Nanobody design against a PilZ domain-containing protein from Thiotrichaceae

Target, the PilZ domain-containing protein (possibly a single domain of it): MENEYPPRPPRKELLFYLNILDEKTHEPLGHLVNLSNEGMMIIITDKLSAFQKGQVKNVSLQLPDFDEFTKKFINLQVEIRWMKPDINPTLYRIGCYFVEINSDDLPIIKQVQDVLGF

Starting nanobody, numbered sequentially along the chain: QVQLQESGGGTVQPGGSLKLSCSAAPETSFRITAMGWFRQAPGQEREFVAGIFLNINSPYYADSVKGRFTISRDNAMNAVYLQMNSVKAEDTAVYYCAALAFDPDDSEGVLEEYWGQGTQVTVSS

Backbone model:
């Protein structure tokens, strides 16, 4: 077979990934794949040119659709710290730190960590 | 890699019931945090059916199957089940098990998706 890499899943067939959106435009930027109290890691499939090391971006983190989450999104300001290919070469990992975090959002970030096992 | 094995597919009459099973290989060191089901009918995109977050034991469903399908788990067997009731012709598809897991060899702690090979469900009168 021509393709030695694992086939990536079709778009839109993501099991439990939470979306990361541009806060202003609401366009999808990528999917959350790691989260801490200090930052997050996102995977993107295209538009790497929309990310630059040192850039500060305003993003929205999608929250799980459970009763314990009263909001659908929280807004975060992040600094892009690094970018590199994933083990799947069609994907890129983007590492971000939170520039500032509201004290009201810290418990929500911890809840997301608990749900997804971060 | 997480190896997922589906079983329980087959032919069922409209209005009938069928139970699908999916198990992860017991020797994997990967930490699985979610499991679920997707389906794909011929000529269609793969669509979400049902899933469960294992850490909080919380099931969730696509609107098209709410009230008819139930997802459940067996912690001892590292397995999930899809009970399909009141099946319709529209439920005919290949059903794929999927999981989210952490690879112990990935030092960056990236949550990854893994897929089974699928099992056919056919609803016919």
């Amino acid at each position: 077979m021509e393709n030695e890499y694992p086939p990536r899943p079709p778009r839109k067939e993501l099991l439990f990934y939470l979306n990361i959106l541009d806060e202003k435009t609401h366009e999808p930027l990528g999917h959350l794949v790691n989260l801490s109290n200090e930052g997050m890691m996102i995977i993107i499939t295209d538009k790497l040119s929309a990310f630059q090391k040192g850039q500060v971006k305003n993003v929205s983190l999608q929250l799980p659709d459970f009763d314990e989450f009263t909001k659908k999104f929280i807004n975060l300001q992040v600094e892009i710290r690094w970018m590199k290919p994933d083990i799947n070469p069609t994907l890129y990992r983007i590492g971000c730190y939170f520039v500032e975090i509201n004290s009201d959002d810290l418990p929500i970030i911890k809840q997301v960590q608990d749900v997804l096992g971060f | 890699q997480v190896q997922l094995q589906e079983s329980g597919g087959g032919t069922v009459q409209p209005g009938g019931s069928l139970k699908l099973s999916c198990s992860a290989a017991p020797e994997t060191s990967f930490r699985i945090t979610a499991m679920g089901w997707f389906r794909q009918a011929p000529g269609q995109e793969r669509e979400f059916v049902a899933g469960i977050f294992l850490n909080i034991n919380s099931p969730y469903y696509a609107d098209s199957v709410k009230g008819r399908f139930t997802i459940s788990r067996d912690n001892a067997m590292n397995a999930v089940y899809l009970q399909m009731n009141s099946v319709k012709a529209e439920d005919t598809a290949v059903y794929y098990c999927a999981a989210l897991a952490f690879d112990p060899d990935d030092s960056e702690g990236v949550l990854e998706e893994y897929w089974g090979q699928g099992t056919q469900v056919t609803v016919s009168s």

All structures and binding effects here were computed, not measured, and may be mistaken.

1. The first design changed D to N at binder position 106, a CDR3 residue with no stable target contact. The predicted effect was negative, and the starting nanobody remained the parent. N106 made no stable contact either. Losing the charge may have mattered, but the contacts did not show why.

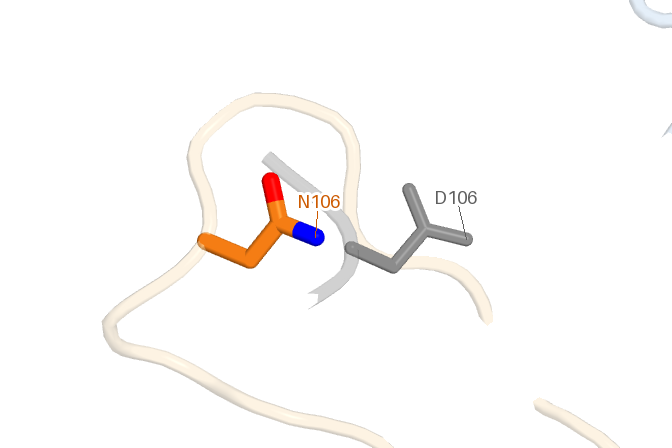
D to N at position 106, with the old side chain gray and the new orange; target residues, blue in close-ups, were too distant to draw. In every panel, a dashed line is a polar contact in that particular model; only those that persist from model to model count as bonds in the text.

2. T became F at position 33 (CDR1), and A became E at 98 (CDR3). T33 had rested against target L116, and A98 had grazed target L15. The pair was computed to be strongly unfavorable. No reliable binding pose emerged, perhaps because an added ring or charge fitted poorly beside these leucines.

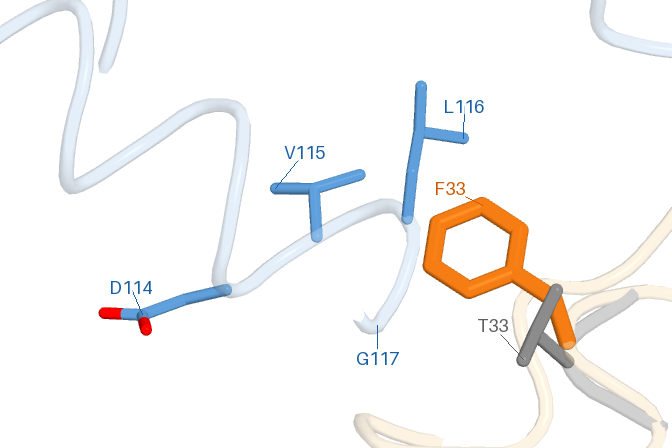
T to F at position 33, overlaid on the parent's pose near target D114 to G117.

3. L was changed to T at position 100 (CDR3), where it lay against target L15, F16 and Y17. This was expected to hurt binding. T100 reached only L15, suggesting that a shorter, more polar side chain covered too little of this hydrophobic patch.

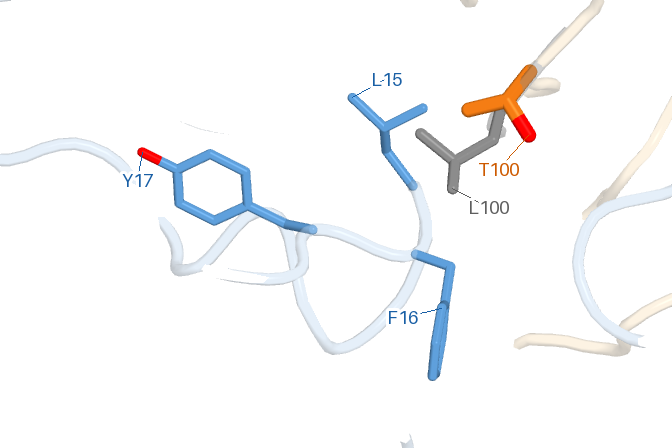
L to T at position 100, with target L15, F16 and Y17.

4. Two CDR3 changes came together: A to P at position 99 and V to I at 110. A99 had brushed target L15, while V110 sat against target V33, M41 and R93. The predicted effect was strongly negative. The complex could not be modelled with confidence. Proline may have distorted the loop's base, or isoleucine may have crowded its site.

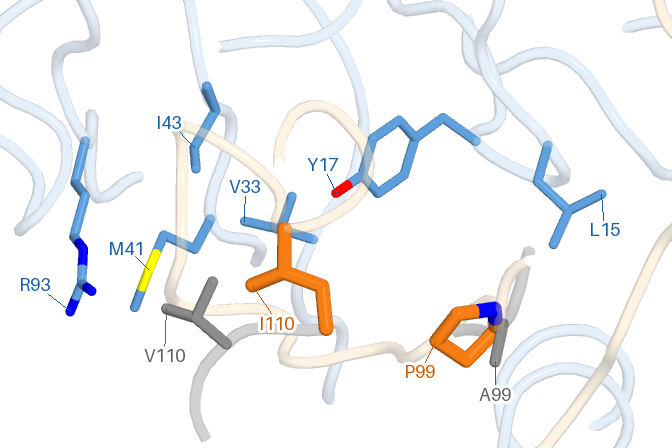
A to P at position 99 and V to I at 110, overlaid on the parent's pose near target L15, V33, M41 and R93.

5. L became V at position 111 (CDR3). The leucine had contacted target F118 and shared a backbone-to-backbone hydrogen bond with target V33. The change was computed to be highly unfavorable, and no dependable pose was found. Shorter, beta-branched valine possibly could not reach F118 while preserving the backbone pairing.

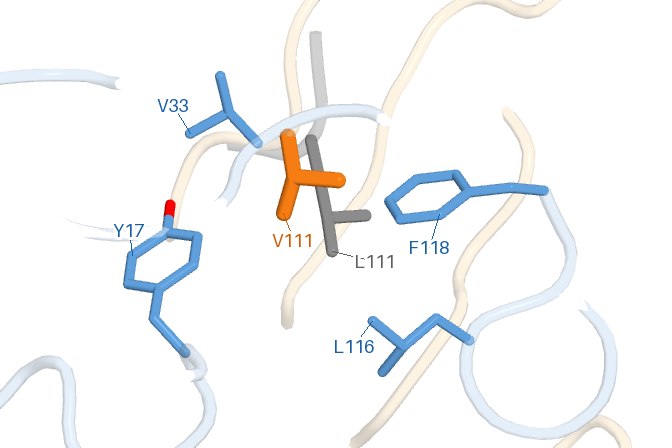
L to V at position 111, with target Y17, V33, L116 and F118.

6. The next design changed L to Y at position 111, again replacing the contact with target V33 and F118. It was expected to hurt greatly, and the binder's placement was again uncertain. With both smaller and larger replacements disfavored, the site seemed to need leucine's particular shape.

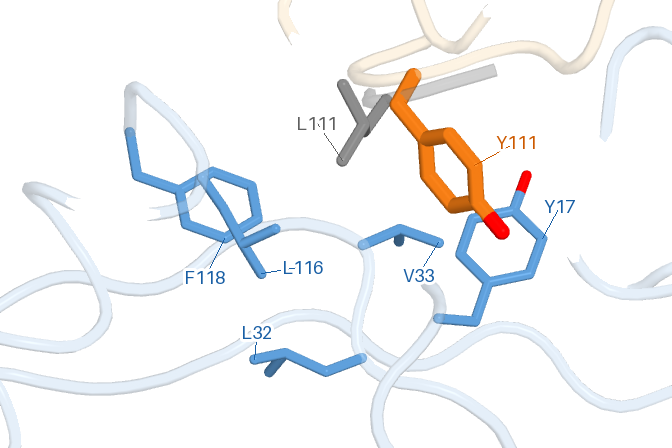
L to Y at position 111, overlaid on the parent's pose near target Y17, V33 and F118.

7. S was changed to R at position 58 (CDR2), where it touched target F66. The predicted effect was positive, and this design became the parent. R58 kept the F66 contact and added a salt bridge to target E68, probably because its long chain could lie along the ring while its charged tip reached the acid. Binder T33 traded packing against target L116 for a hydrogen bond to its backbone, and binder I56 left F66.

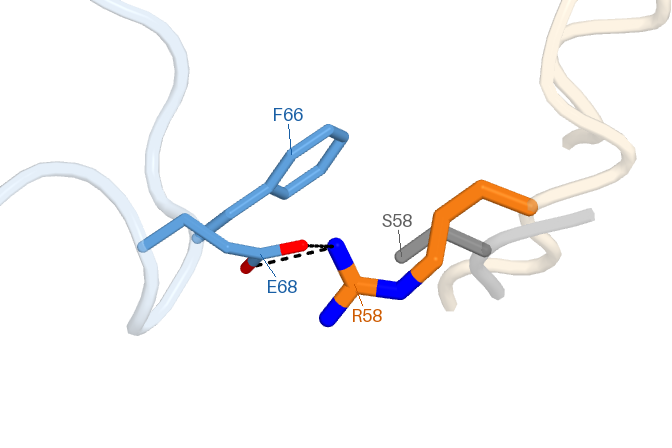
S to R at position 58, with target F66 and E68.

8. M became L at position 35 (CDR1), and E became W at 108 (CDR3). M35 had skimmed target F16, while E108 lay against target K84 and formed salt bridges with K84 and R93. Together they were computed to be unfavorable. L35 still only skimmed F16, and W108 contacted target M41, W82, K84 and R93. The broader packing may not have repaid the lost charge pairs.

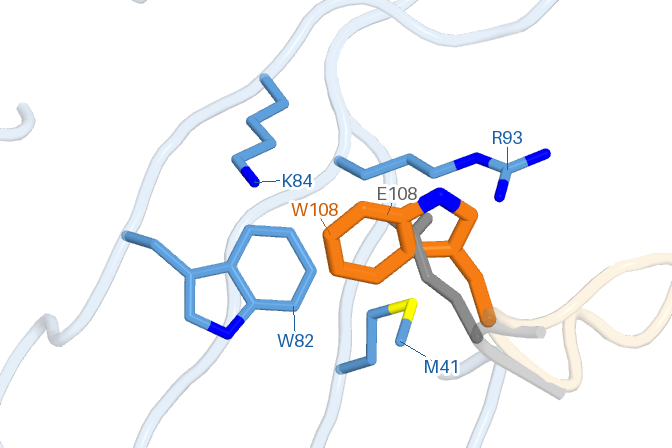
E to W at position 108, with target M41, W82, K84 and R93.

9. T was changed to S at position 28 (CDR1), which had no lasting target contact. The predicted effect was about neutral, so the parent was kept. S28 also stayed off the target, and contact shifts at binder positions 33, 106 and 108 brought no evident net gain.

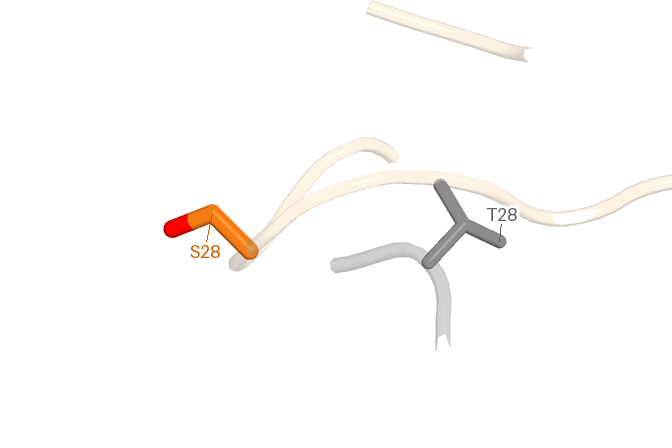
T to S at position 28, with no target residue near enough to draw.

10. This design combined I to L at position 56 (CDR2) with A to S at 99 (CDR3). I56 had touched target D114 and V115, and A99 had just reached target F16. The combination was expected to hurt. L56 contacted target F66 and V115, while S99 had no consistent partner. Either the shifted packing or a polar group at the base of CDR3 could have been responsible.

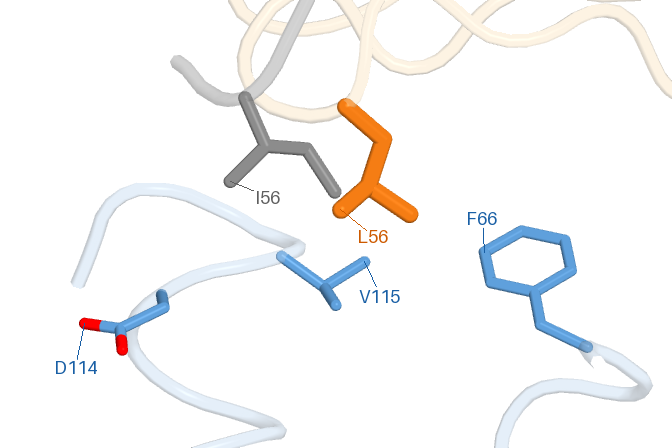
I to L at position 56, with target F66, D114 and V115.

11. T became S at position 33 (CDR1), and G became N at 109 (CDR3). T33 had hydrogen-bonded to the backbone of target L116, and the G109 backbone to target N34. The pair was computed to be favorable and was carried forward. Both bonds persisted, binder N55 gained a bond to the L116 backbone, and binder L111 met target Y17. The loops may have settled more closely, though neither change could be credited alone.

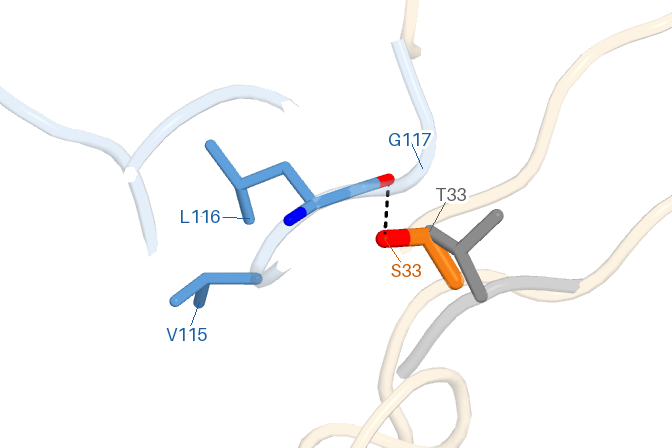
T to S at position 33, with target V115, L116 and G117.

12. R was changed to E at position 58 (CDR2), and F to R at 102 (CDR3). R58 had engaged target F66 and E68, and F102 had covered target G117 and F118. A large negative effect was predicted. E58 still touched F66 but sat near E68, probably turning attraction into repulsion. R102 kept F118 and hydrogen-bonded to the G117 backbone, while binder R31, N55 and N109 lost hydrogen bonds.

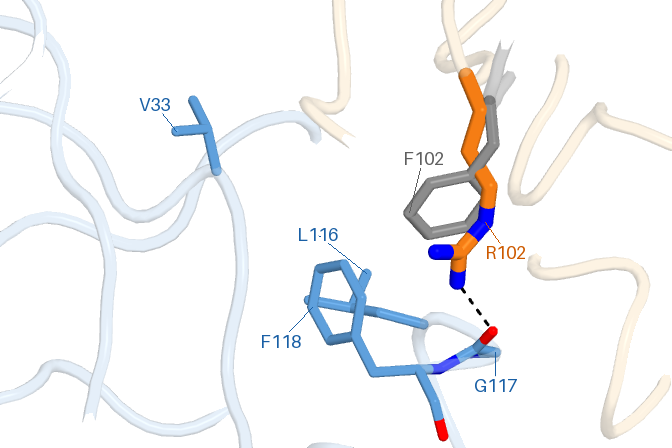
F to R at position 102, with target V33, L116, G117 and F118.

13. The changes were F to Y at position 53 (CDR2) and E to Y at 113 (CDR3). F53 had nestled against target F66, V115 and L116. E113 had contacted target Y17 through packing and a backbone hydrogen bond, near the like-charged target E13. The design was computed to be unfavorable. It adopted a different pose, with Y53 hydrogen-bonded to target D86 and Y113 to the backbone of target P85. One or both tyrosines apparently did not suit the original arrangement.

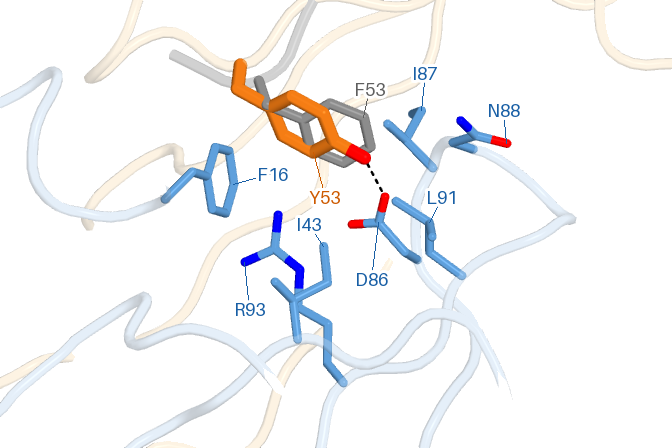
F to Y at position 53, with the parent overlaid on the new pose near target F16, I43, D86 and I87.

14. T to S at position 28 (CDR1) was paired with L to V at 54 (CDR2). Neither old residue had a stable target contact. The predicted effect was strongly positive, making this the new parent. Neither replacement engaged the target, but binder R46 gained contact with target L15, binder F53 reached target P64, and binder N55 moved its hydrogen bond from the target's L116 backbone to that of D114. Since S28 alone had been neutral in an earlier parent, V54 or the combination may have acted indirectly through loop shape.

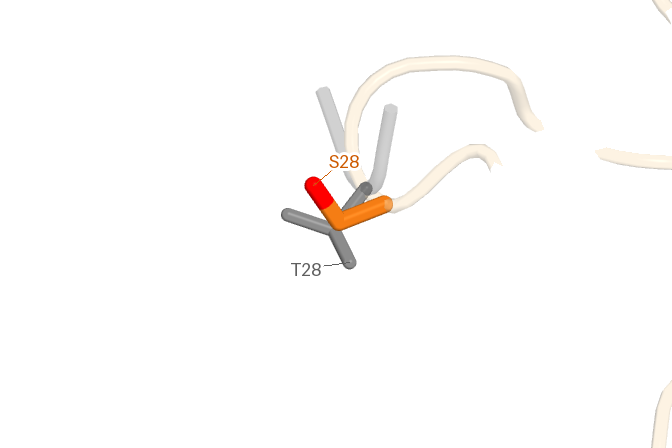
T to S at position 28, with no target residue within drawing range.

15. I became H at position 56 (CDR2), and D became Q at 106 (CDR3). I56 had leaned on target V115, and D106 by now formed a salt bridge with target R93. These changes were expected to hurt considerably. H56 touched target D114 and V115, but Q106 held no contact, and binder F53, E108 and L111 also lost interactions. The missing acid was a plausible cause, consistent with design 1, although histidine may have contributed.

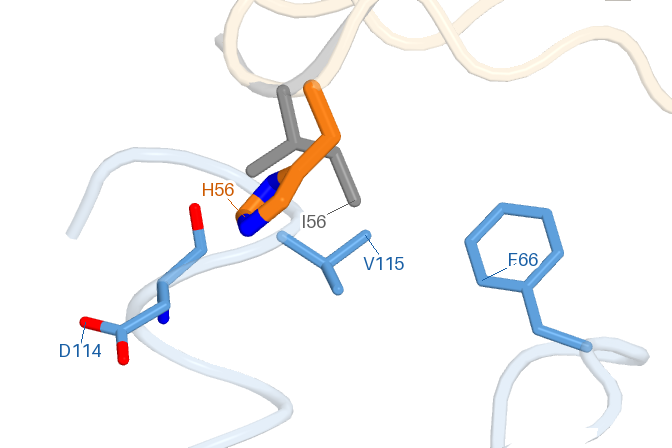
I to H at position 56, with target F66, D114 and V115.

16. Within CDR3, P was changed to A at position 104 and N to R at 109. P104 had no regular target partner, and N109 only brushed target V33 and N34. The predicted effect was negative. A104 remained unengaged, and R109 added just a faint contact with target F118, while binder R31, F38 and R46 lost contacts. A looser loop or the added positive charge might have unsettled the interface.

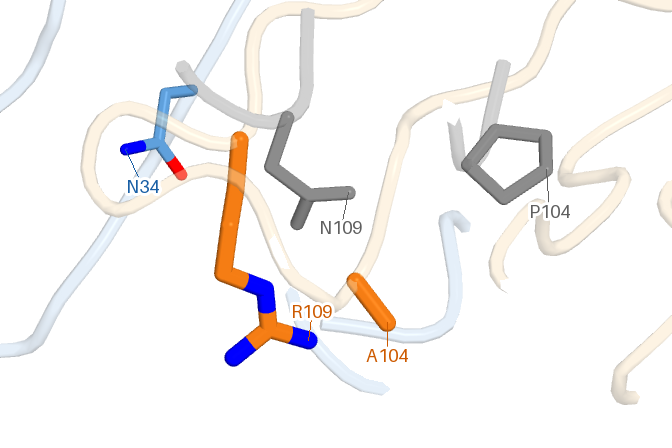
P to A at position 104 and N to R at 109, with target N34.

17. N became Y at position 55 (CDR2), and D became F at 106 (CDR3). N55 had hydrogen-bonded to the backbone of target D114 and touched target G117, while D106 paired with target R93. The result was computed to be very unfavorable. Y55 kept only G117, and F106 lay against target I87 and R93. Aromatic packing seemed a poor substitute for the hydrogen bond and salt bridge.

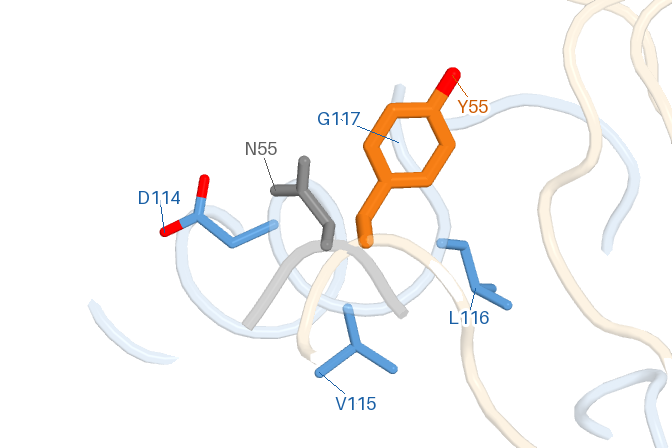
N to Y at position 55, with target D114 to G117.

Design 14 was the best overall, with a confidently modelled interface and predicted binding far more favorable than at the start. It carried T to S at positions 28 and 33, L to V at 54, S to R at 58, and G to N at 109.

Final sequence: QVQLQESGGGTVQPGGSLKLSCSAAPESSFRISAMGWFRQAPGQEREFVAGIFVNINRPYYADSVKGRFTISRDNAMNAVYLQMNSVKAEDTAVYYCAALAFDPDDSENVLEEYWGQGTQVTVSS

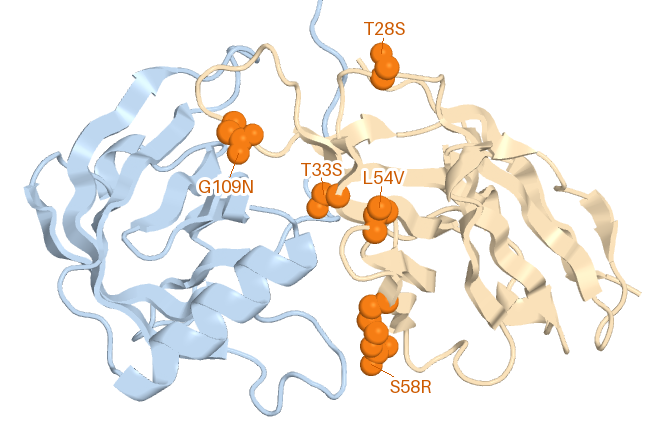
The final complex, with the target pale blue, the binder pale orange, and side chains differing from the start as orange spheres.

Against this target, the predictions favored closely fitted hydrophobic side chains: binder L100 on target F16 and Y17, binder F53 on target P64, F66, V115 and L116, and binder F102, V110 and L111 around target V33, M41 and F118. Single changes supported leucine at 100 and especially at 111, whose backbone also paired with V33. Framework residues F38, R46 and W115 covered target L15.

Around this core, the predictions favored complementary charges: arginine at 58 facing target E68, and acids at 106 and 108 facing the target's K84 and R93 patch. Binder R31, S33 and N55 supplied hydrogen bonds to the target backbone between D114 and G117, as binder E113 did from target E13 to F16. Conservative changes away from the contacts, as at 28 and 54 together, were also worth exploring.

The predictions disfavored shortening L100, resizing L111 and neutralizing D106. Paired changes suggested, less conclusively, avoiding an acid beside target E68, proline or serine at 99, and large aromatics in place of the polar residues at 33, 55, 106, 108 and 113.